# Nanobody mutations against a bacterial GTP cyclohydrolase 1 type 2 homolog

A loop tyrosine, able both to pack against side chains and to form hydrogen bonds, is the landmark of this site on a bacterial GTP cyclohydrolase 1 type 2 homolog. Around it lies a mixture of aromatic and charged residues, the latter mostly acidic.

Target sequence: MANRDEILNYLNDLLNVTEFDDYCVNGMQVEGKEDVKKIVLGVSVSQRLFQQAIEKNADMILVHHGIFWKSDAQPFSLTGIFRERLALLLKNDINLLAYHLPLDAHPEFGNNAMIMKKLNIKPIKPVEIGFLGELKTKIKWDEFINQINEKIETESQVFHFGTEYVQKVLILSGGSSRYYFLTKENGADVFIGGDIKENIVRELEETNVNYINAWHYNTEKFGVQALVEIITKKFAVRCEFIDIPNPV

Starting nanobody: EVQLVESGGGLVQPGGSLRLSCAASGFDIDLRFTSWVRQAPGKGLEWIGRIGPSGSTNYNPSLKSLVTISRDNSKNTLYLQMNSLRAEDTATYYCATHTGIFWRRSELAYWGQGTTVTVSS

A model of the two together, with the target as the first chain:
Amino acid sequence: MANRDEILNYLNDLLNVTEFDDYCVNGMQVEGKEDVKKIVLGVSVSQRLFQQAIEKNADMILVHHGIFWKSDAQPFSLTGIFRERLALLLKNDINLLAYHLPLDAHPEFGNNAMIMKKLNIKPIKPVEIGFLGELKTKIKWDEFINQINEKIETESQVFHFGTEYVQKVLILSGGSSRYYFLTKENGADVFIGGDIKENIVRELEETNVNYINAWHYNTEKFGVQALVEIITKKFAVRCEFIDIPNPV
Amino acid sequence: EVQLVESGGGLVQPGGSLRLSCAASGFDIDLRFTSWVRQAPGKGLEWIGRIGPSGSTNYNPSLKSLVTISRDNSKNTLYLQMNSLRAEDTATYYCATHTGIFWRRSELAYWGQGTTVTVSS
């Protein structure tokens, strides 16, 4: 078993949490027991994840999307979904840690780095919390789409308003479609993101940007999955990723 | 085209309050960090504070008690509230966007034309 605060401090340092202007409270969100034997990892908080963690005797839950967010005004009261989620953790003395943008940005095991690895994309440089990368050779649009759907196991939604061939790829997971302007700023042939908004479709068309919505959940599993091995190598704890599929 | 237009400047008495506005066009005001900066006559630029895409604010320690930065995304507008104004607060006030979106460290990139505040009896 390992000490909770040692795990917390290790992860905060590893992920450089203080370097980000984040919507999520990174690190400790709900304090539980000090001695940790079992960690459950998932993408986002939910009662489904928490119930499974309880059934698996988890002492800690580690997520990409936590309960507490800086961008929302904190409610003065514990009601509804907020209350129900907290009660599950508090009644079972379970720690909740969250790592949002730091886990997107990490150059070795972050969400965007892992997507590059799965697609055999060579990194060129970081772009905000994502990356600009390069395929070994130019490939046709529909061939690239097939590789994405196969390799990251998604049914992408595509917007082909730019070039027929792609080689330079901008990757920025999650709710990122509004940042499509980074595509041409960085000389990319295509932008892979995790969402789409109604107003963005026309803007993509009018700016001739190739965009691929690989979906939010499917683009953000990889960071928490990568943490399983990293944590078990560092600490005497058992880690398990729980897949709770989300269609978006 | 990215454009920032400040307004709300003018003459105000010492001890008074004033709210400046910065209207953004060509981009969403919450897309990048946005700062207020001022320049008193004959002096250099003085950074007042900023607001990030997440809504987090950060202020110049010497001005922190006197100013508040806020943002209304529905109006695509940044605000600077100033209280207990003194003659030394007479300056041209600018809003500016940063290069950064998610990282706390970033540089000022695009500036408005400024609005002049004069604190005088």
């Amino acid at each position: 078993m390992a000490n909770r605060d040692e795990i917390l401090n290790y992860l905060n340092d590893l992920l450089n949490v203080t370097e980000f202007d984040d919507y999520c409270v990174n690190g400790m969100q709900v304090e539980g027991k000090e001695d940790v034997k079992k960690i459950v990892l998932g993408v986002s908080v939910s009662q489904r994840l928490f119930q499974q963690a309880i059934e698996k005797n988890a002492d800690m839950i580690l997520v990409h999307h936590g309960i507490f967010w800086k961008s929302d005004a904190q409610p003065f009261s514990l009601t509804g979904i907020f209350r129900e989620r907290l009660a599950l953790l508090l009644k079972n003395d379970i720690n909740l840690l969250a790592y949002h943008l730091p886990l997107d940005a990490h150059p070795e095991f972050g969400n965007n780095a892992m997507i590059m690895k799965k697609l055999n994309i060579k990194p060129i440089k970081p772009v905000e919390i994502g990356f600009l990368g390069e395929l070994k050779t130019k490939i046709k649009w529909d061939e690239f789409i097939n590789q994405i759907n196969e390799k990251i196991e998604t049914e992408s939604q595509v917007f082909h308003f730019g070039t027929e061939y792609v080689q330079k790829v901008l990757i920025l997971s999650g709710g990122s479609s509004r940042y499509y302007f980074l595509t041409k700023e960085n000389g990319a042939d295509v932008f892979i993101g995790g969402d789409i908004k109604e107003n963005i479709v026309r803007e993509l068309e009018e700016t001739n940007v190739n965009y691929i919505n690989a979906w939010h959940y499917n683009t953000e599993k990889f960071g928490v999955q990568a943490l399983v091995e990293i944590i078990t190598k560092k600490f005497a704890v058992r880690c398990e990723f729980i897949d709770i599929p989300n269609p978006v | 085209e990215v454009q920032l237009v400040e307004s709300g400047g003018g003459l105000v008495q010492p001890g008074g309050s004033l709210r400046l506005s910065c209207a953004a066009s060509g981009f969403d005001i919450d897309l990048r960090f946005t700062s207020w900066v001022r320049q008193a006559p004959g002096k250099g630029l003085e950074w007042i504070g900023r607001i990030g895409p997440s809504g987090s604010t950060n202020y110049n320690p010497s001005l922190k008690s006197l100013v508040t930065i806020s943002r209304d995304n529905s109006k695509n507008t940044l605000y600077l509230q100033m209280n207990s104004l003194r003659a030394e607060d007479t300056a041209t006030y600018y809003c500016a966007t940063h290069t950064g979106i998610f990282w706390r460290r970033s540089e000022l990139a695009y500036w408005g034309q400024g609005t002049t505040v004069t604190v005088s009896s």

Numbering runs sequentially along each chain. The tyrosine is target Tyr179, and at the start the binder's Leu31, Ile101 and Phe102 rest against it. Binder CDR1 also reaches target Arg178, Phe181 and Glu185, CDR2 meets target Asp21 and Tyr23, and CDR3 spans target Thr18 to Asp21 and the loop bearing Glu128.

All structures and outcomes here are computed, not measured. Each step mutates the template, meaning the best design so far.

## 1. Asp28Pro/Ile101Ser

The outcome of Asp28Pro/Ile101Ser is a predicted gain in binding. In CDR1, Asp28 only grazes target Arg178, whereas Pro28 lies against target Phe181, as binder Phe27 now does too. In CDR3, Ser101 gives up the isoleucine's packing against target Glu128 and Tyr179, but keeps the backbone hydrogen bond to Glu128 and adds one from its hydroxyl.

Either better cover for an aromatic ring or a polar partner for the carboxylate could explain the gain. Both mutations enter the template.

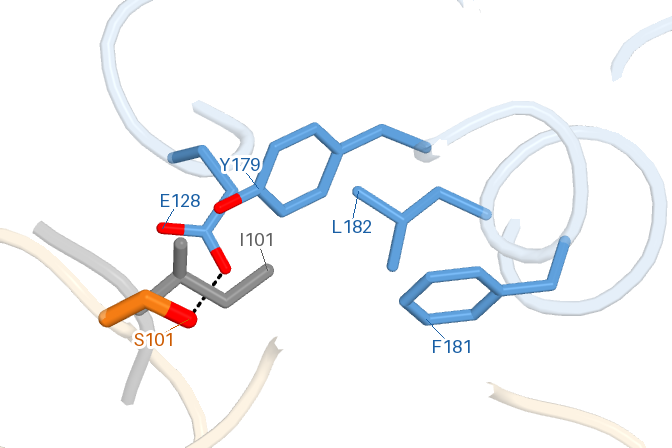
Ile101Ser beside target Glu128, Tyr179, Phe181 and Leu182, with the old side chain gray, the new one orange and target residues blue. In every panel, a dashed line is a polar contact in that particular model; the description keeps to bonds found in a majority of the models.

## 2. Leu31Asp/Gly100His

The model suggests that Leu31Asp/Gly100His leaves affinity much lower than before. In the template, Leu31 of CDR1 nestles against target Arg178, Tyr179 and Phe181, while Gly100 of CDR3 brushes target Glu128. The variant cannot be placed reliably, so its contacts are unknown. A charge in the leucine's largely nonpolar niche may be costly, as may bulk in place of glycine. The template is unchanged.

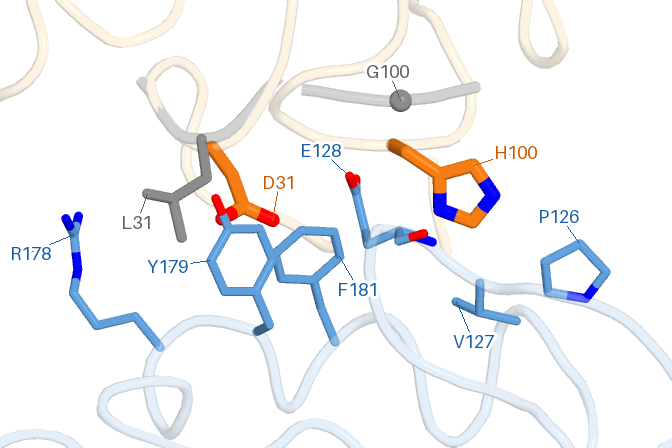
Leu31Asp/Gly100His laid onto the earlier design's pose, with target Pro126, Glu128, Arg178, Tyr179 and Phe181.

## 3. Pro53Val/Trp103Tyr

When Pro53Val/Trp103Tyr is applied, binding is expected to strengthen. Position 53 in CDR2 stays marginal, trading a faint contact with target Tyr23 for one with Tyr179. In CDR3, Trp103 lies against target Glu19, Phe20 and Ala105 and hydrogen-bonds to the Glu128 backbone, while Tyr103 keeps only the Phe20 contact. These reduced contacts do not explain the gain. Both mutations are carried forward.

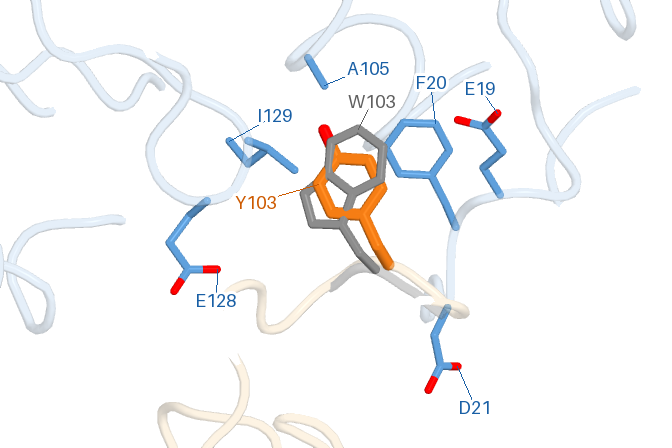
Trp103Tyr with target Glu19, Phe20, Ala105 and Glu128.

## 4. Leu31Val/Thr99Ser

With Leu31Val/Thr99Ser, predicted binding gets worse. Binder Val31 still meets target Arg178, Tyr179 and Phe181, and adds a backbone hydrogen bond to Tyr179. Position 99 in CDR3 skims target Glu128 with either side chain. Elsewhere, binder Arg32 gains packing with target Phe181, and binder Arg104 loses it with target Glu19.

The shorter valine may fill the niche less well, though its effect cannot be separated from the serine's. Neither mutation is kept.

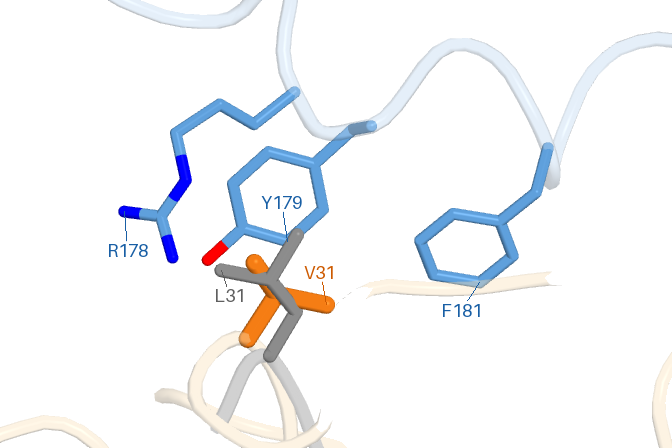
Leu31Val with target Arg178, Tyr179 and Phe181.

## 5. Ser54Tyr/Ser101Phe

The outcome of Ser54Tyr/Ser101Phe is a computed loss of binding. Tyr54 in CDR2 settles against target Tyr23, which the serine hardly reaches. Binder Phe101 packs against target Glu128 and Tyr179 and retains the backbone hydrogen bond, but has no hydroxyl to offer Glu128. Binder Arg32, Gly100 and Tyr103 also gain contacts.

A preference for serine over a hydrophobic residue at binder position 101 would fit both this step and step 1, although neither tests it alone. The template stays.

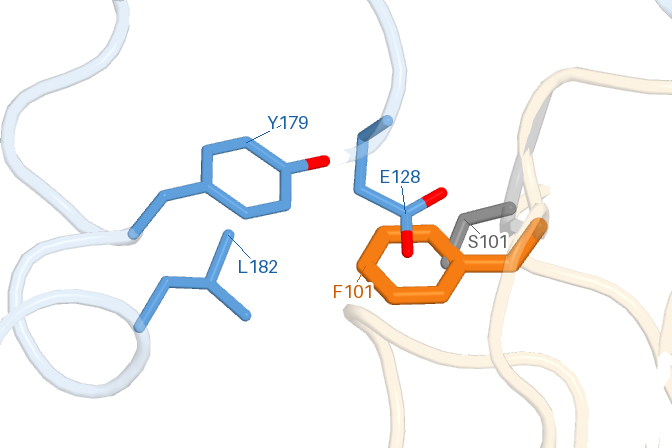
Ser101Phe with target Glu128, Tyr179 and Leu182.

## 6. Tyr103Leu/Tyr110His

The model suggests that Tyr103Leu/Tyr110His leaves affinity about where it was. Binder Leu103 leans on target Phe20 as the tyrosine does, so that contact may not need an aromatic ring. Later in CDR3, Tyr110 only just reaches target Glu185, and His110 makes no lasting contact. The mutations are not adopted.

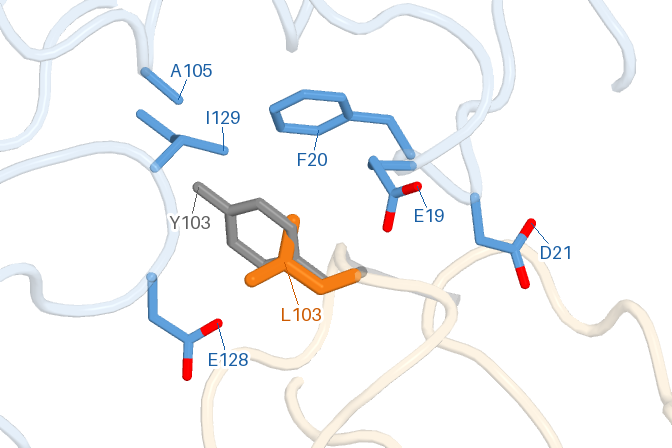
Tyr103Leu with target Glu19, Phe20, Ala105 and Glu128.

## 7. Leu31Val/Phe102Met

When Leu31Val/Phe102Met is applied, binding is predicted to weaken sharply. The template's Phe102, in CDR3, sits among target Leu101, Glu128, Ile129 and Tyr179 and shares a backbone hydrogen bond with target Asp21. No trustworthy complex emerges for the variant.

Leu31Val accompanies a smaller loss in step 4, which casts suspicion on Phe102Met without isolating it. A flexible methionine may be a poor substitute for a flat ring in this pocket. The template is retained.

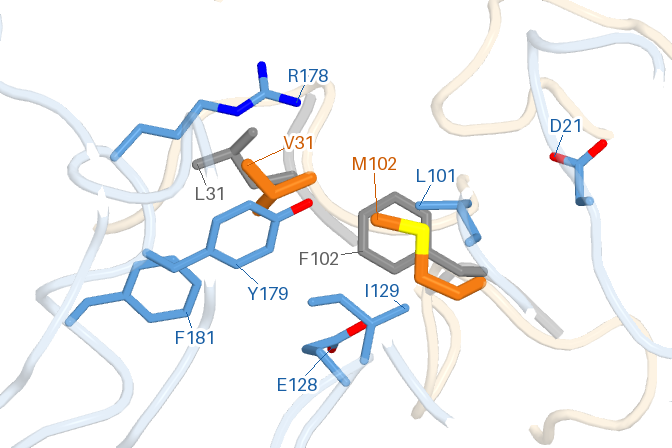
Leu31Val/Phe102Met with target Asp21, Leu101, Ile129, Tyr179 and Phe181.

## 8. Pro28Asp/Tyr103Trp

As for Pro28Asp/Tyr103Trp, modelled binding gets much worse. Both mutations restore starting residues. Binder Asp28 forms a salt bridge with target Arg178 in place of the proline's contact with target Phe181. Binder Trp103 again reaches beyond target Phe20 to Glu19, Ala105 and the Glu128 backbone.

The result agrees with steps 1 and 3, and it shows that added contacts need not mean a better design. The loss cannot be divided between the reversions, and both are discarded.

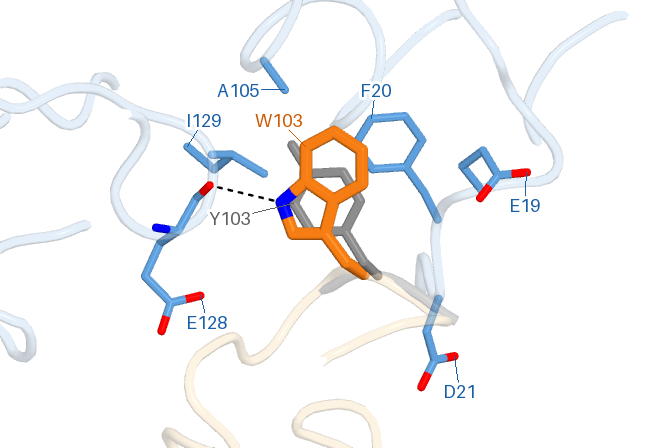
Tyr103Trp with target Glu19, Phe20, Ala105 and Glu128.

## 9. Leu31Tyr/Arg104Tyr

The outcome of Leu31Tyr/Arg104Tyr is a large predicted loss of binding. In the template, Arg104 of CDR3 runs along target Glu19, Phe20 and Asp21, pairing its backbone with that of Glu19. The variant has no dependable placement to inspect. Tyrosine removes a positive charge beside this acidic stretch, and at binder position 31 it may be too large for the leucine's niche. The template stands.

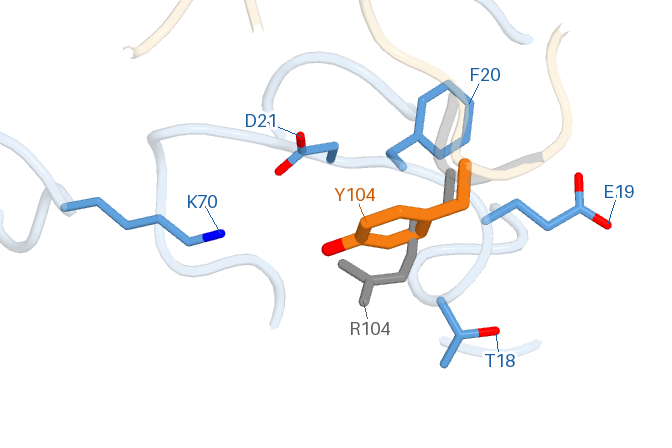
Arg104Tyr with target Thr18, Glu19, Phe20, Asp21 and Lys70.

## 10. Phe33Gln/Ala109Asp

The model suggests that Phe33Gln/Ala109Asp leaves affinity higher than before. Phe33 in CDR1 presses against target Asp21, which Gln33 scarcely contacts. In CDR3, Ala109 has no stable partner, and Asp109 brings a negative charge near target Glu185, normally a drawback. Binder Leu31 gains a backbone hydrogen bond to target Tyr179, and binder Phe102 stops packing against target Glu128.

Taking a nonpolar ring away from a carboxylate may help, but the contacts give no clear explanation. Both mutations join the template.

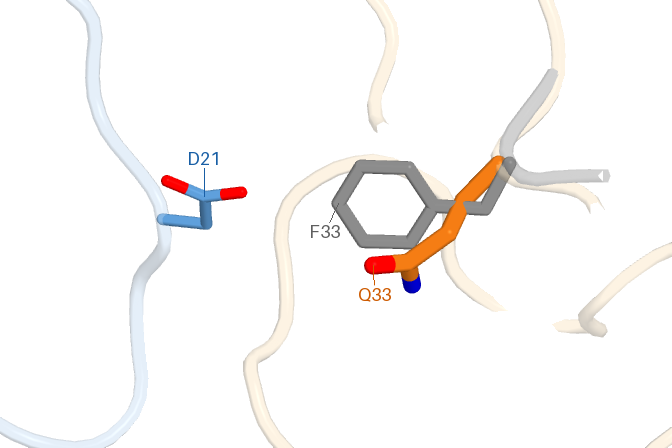
Phe33Gln with target Asp21.

## 11. Val53Glu/Gly100His

When Val53Glu/Gly100His is applied, binding is expected to weaken. Binder Glu53 hydrogen-bonds to target Tyr23 and Tyr179, which the valine merely brushes, but it also lies near the acidic target Glu128. Binder His100 reaches target Pro126, and binder Leu31 loses its backbone hydrogen bond to target Tyr179.

Charge repulsion may outweigh the new bonds, or the histidine, also present in step 2, may fit poorly. Neither mutation goes forward.

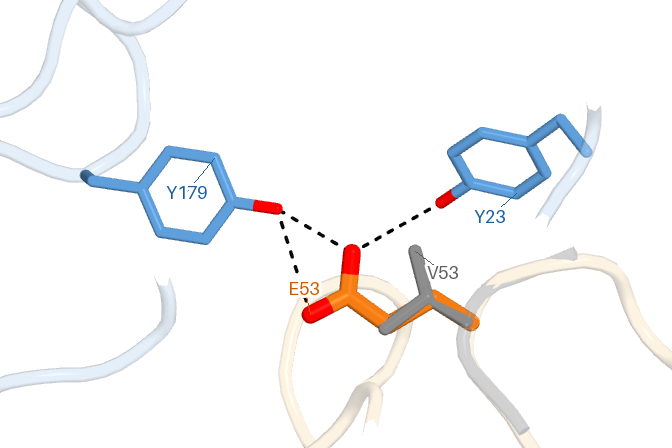
Val53Glu with target Tyr23 and Tyr179.

## 12. Val53Pro/Tyr103Trp

With Val53Pro/Tyr103Trp, computed binding gets much worse. The pair undoes step 3. Binder Pro53 remains peripheral, while Trp103 contacts target Phe20, Ala105 and Ile129 and bonds to the Glu128 backbone. Binder Ser54 and Ser56 gain hydrogen bonds to target Asp21. However, binder Ser101 exchanges its existing bonds with target Glu128 for a bond to that residue's backbone, and binder Leu31 loses its bond to target Tyr179.

The pair may shift the loops into a less favorable arrangement. The template keeps Val53 and Tyr103.

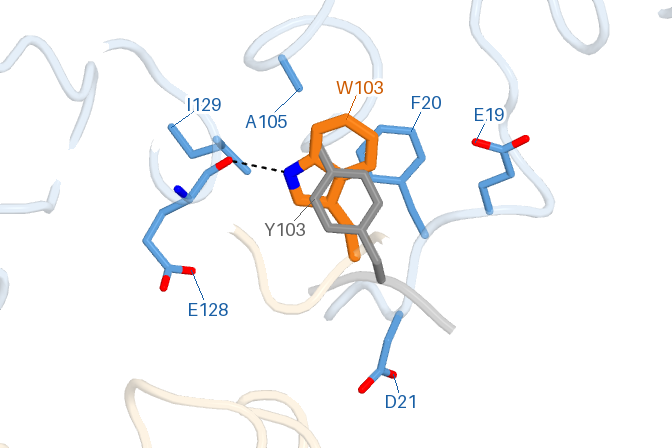
Tyr103Trp with target Phe20, Ala105, Glu128 and Ile129.

## 13. Leu31Trp/Arg104Glu

The outcome of Leu31Trp/Arg104Glu is a steep loss of predicted binding. Binder Trp31 touches target Arg178 and Phe181 but loses Tyr179. Binder Glu104 keeps the backbone pairing with target Glu19, yet lacks the arginine's hydrogen bonds to the target backbone at Thr18 and Phe20, and places a negative charge beside target Asp21. Binder Tyr110 also loses the packing and hydrogen bond it makes with target Glu185 in the current template.

Both excess bulk and charge reversal are plausible causes. The variant is dropped.

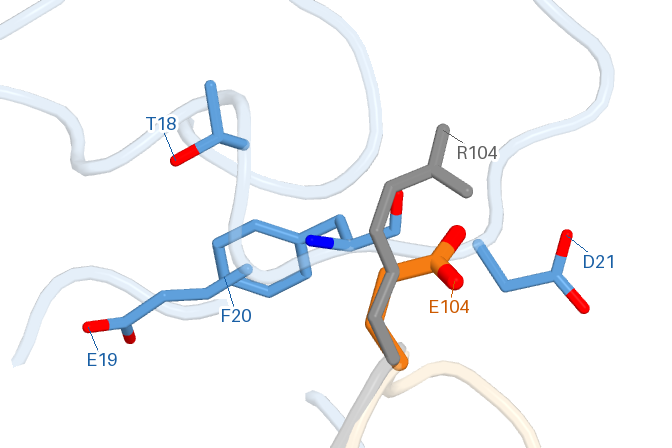
Arg104Glu with target Thr18, Glu19, Phe20 and Asp21.

## 14. Ser56Lys/Tyr103Met

The model suggests that Ser56Lys/Tyr103Met leaves affinity essentially unchanged. Ser56 in CDR2 is at the fringe of target Asp21 and Lys70, and Lys56 finds no consistent partner. Binder Met103 preserves the contact with target Phe20 and adds Glu19, again suggesting tolerance for several hydrophobic side chains here. The template remains as it is.

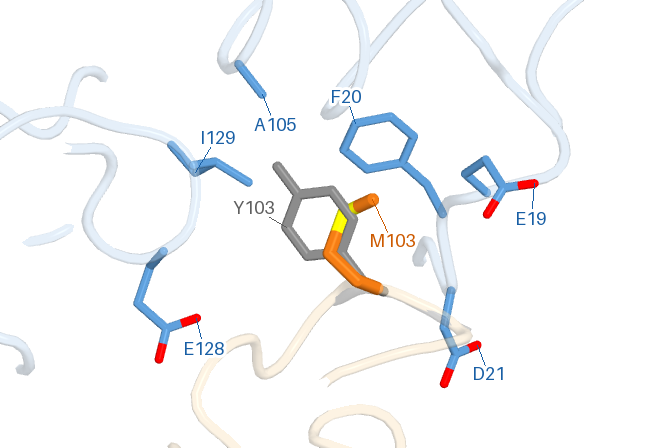
Tyr103Met with target Glu19, Phe20, Ala105 and Glu128.

## The resulting design

The best design is the template from step 10, which carries Asp28Pro/Phe33Gln/Pro53Val/Ile101Ser/Trp103Tyr/Ala109Asp. It is predicted to bind far better than the starting nanobody, and its interface is modelled with confidence.

Final sequence: EVQLVESGGGLVQPGGSLRLSCAASGFPIDLRQTSWVRQAPGKGLEWIGRIGVSGSTNYNPSLKSLVTISRDNSKNTLYLQMNSLRAEDTATYYCATHTGSFYRRSELDYWGQGTTVTVSS

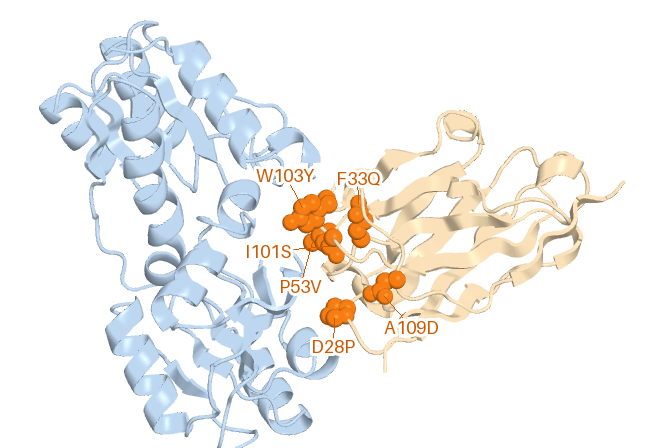
The whole final complex, with the target pale blue, the binder pale orange and side chains that differ from the start as orange spheres.

## What this target wants from a binder

Because the mutations come in pairs, preferences at single positions are inferences. In CDR1, the predictions favor Leu31 against target Arg178, Tyr179 and Phe181, with binder Phe27 and Pro28 also covering that phenylalanine. Binder Asp30 and Arg32, never varied, form salt bridges with target Arg178 and Glu185.

In CDR3, they favor a small hydrogen-bond donor at 101 for target Glu128, a phenylalanine at 102 for the pocket beside target Tyr179, and an arginine at 104 along target Thr18 to Phe20. Binder position 103 suits tyrosine against target Phe20, with leucine and methionine apparently tolerated. Binder Gln33, Val53 and Asp109 belong to favored pairs, though their own roles are unclear.

The predictions disfavor every tested variant that replaces binder Leu31, Phe102 or Arg104, introduces histidine at 100, or restores tryptophan at 103. They also argue against bulk at binder position 101 and against acidic side chains near target Asp21 or Glu128, even when these bring new contacts.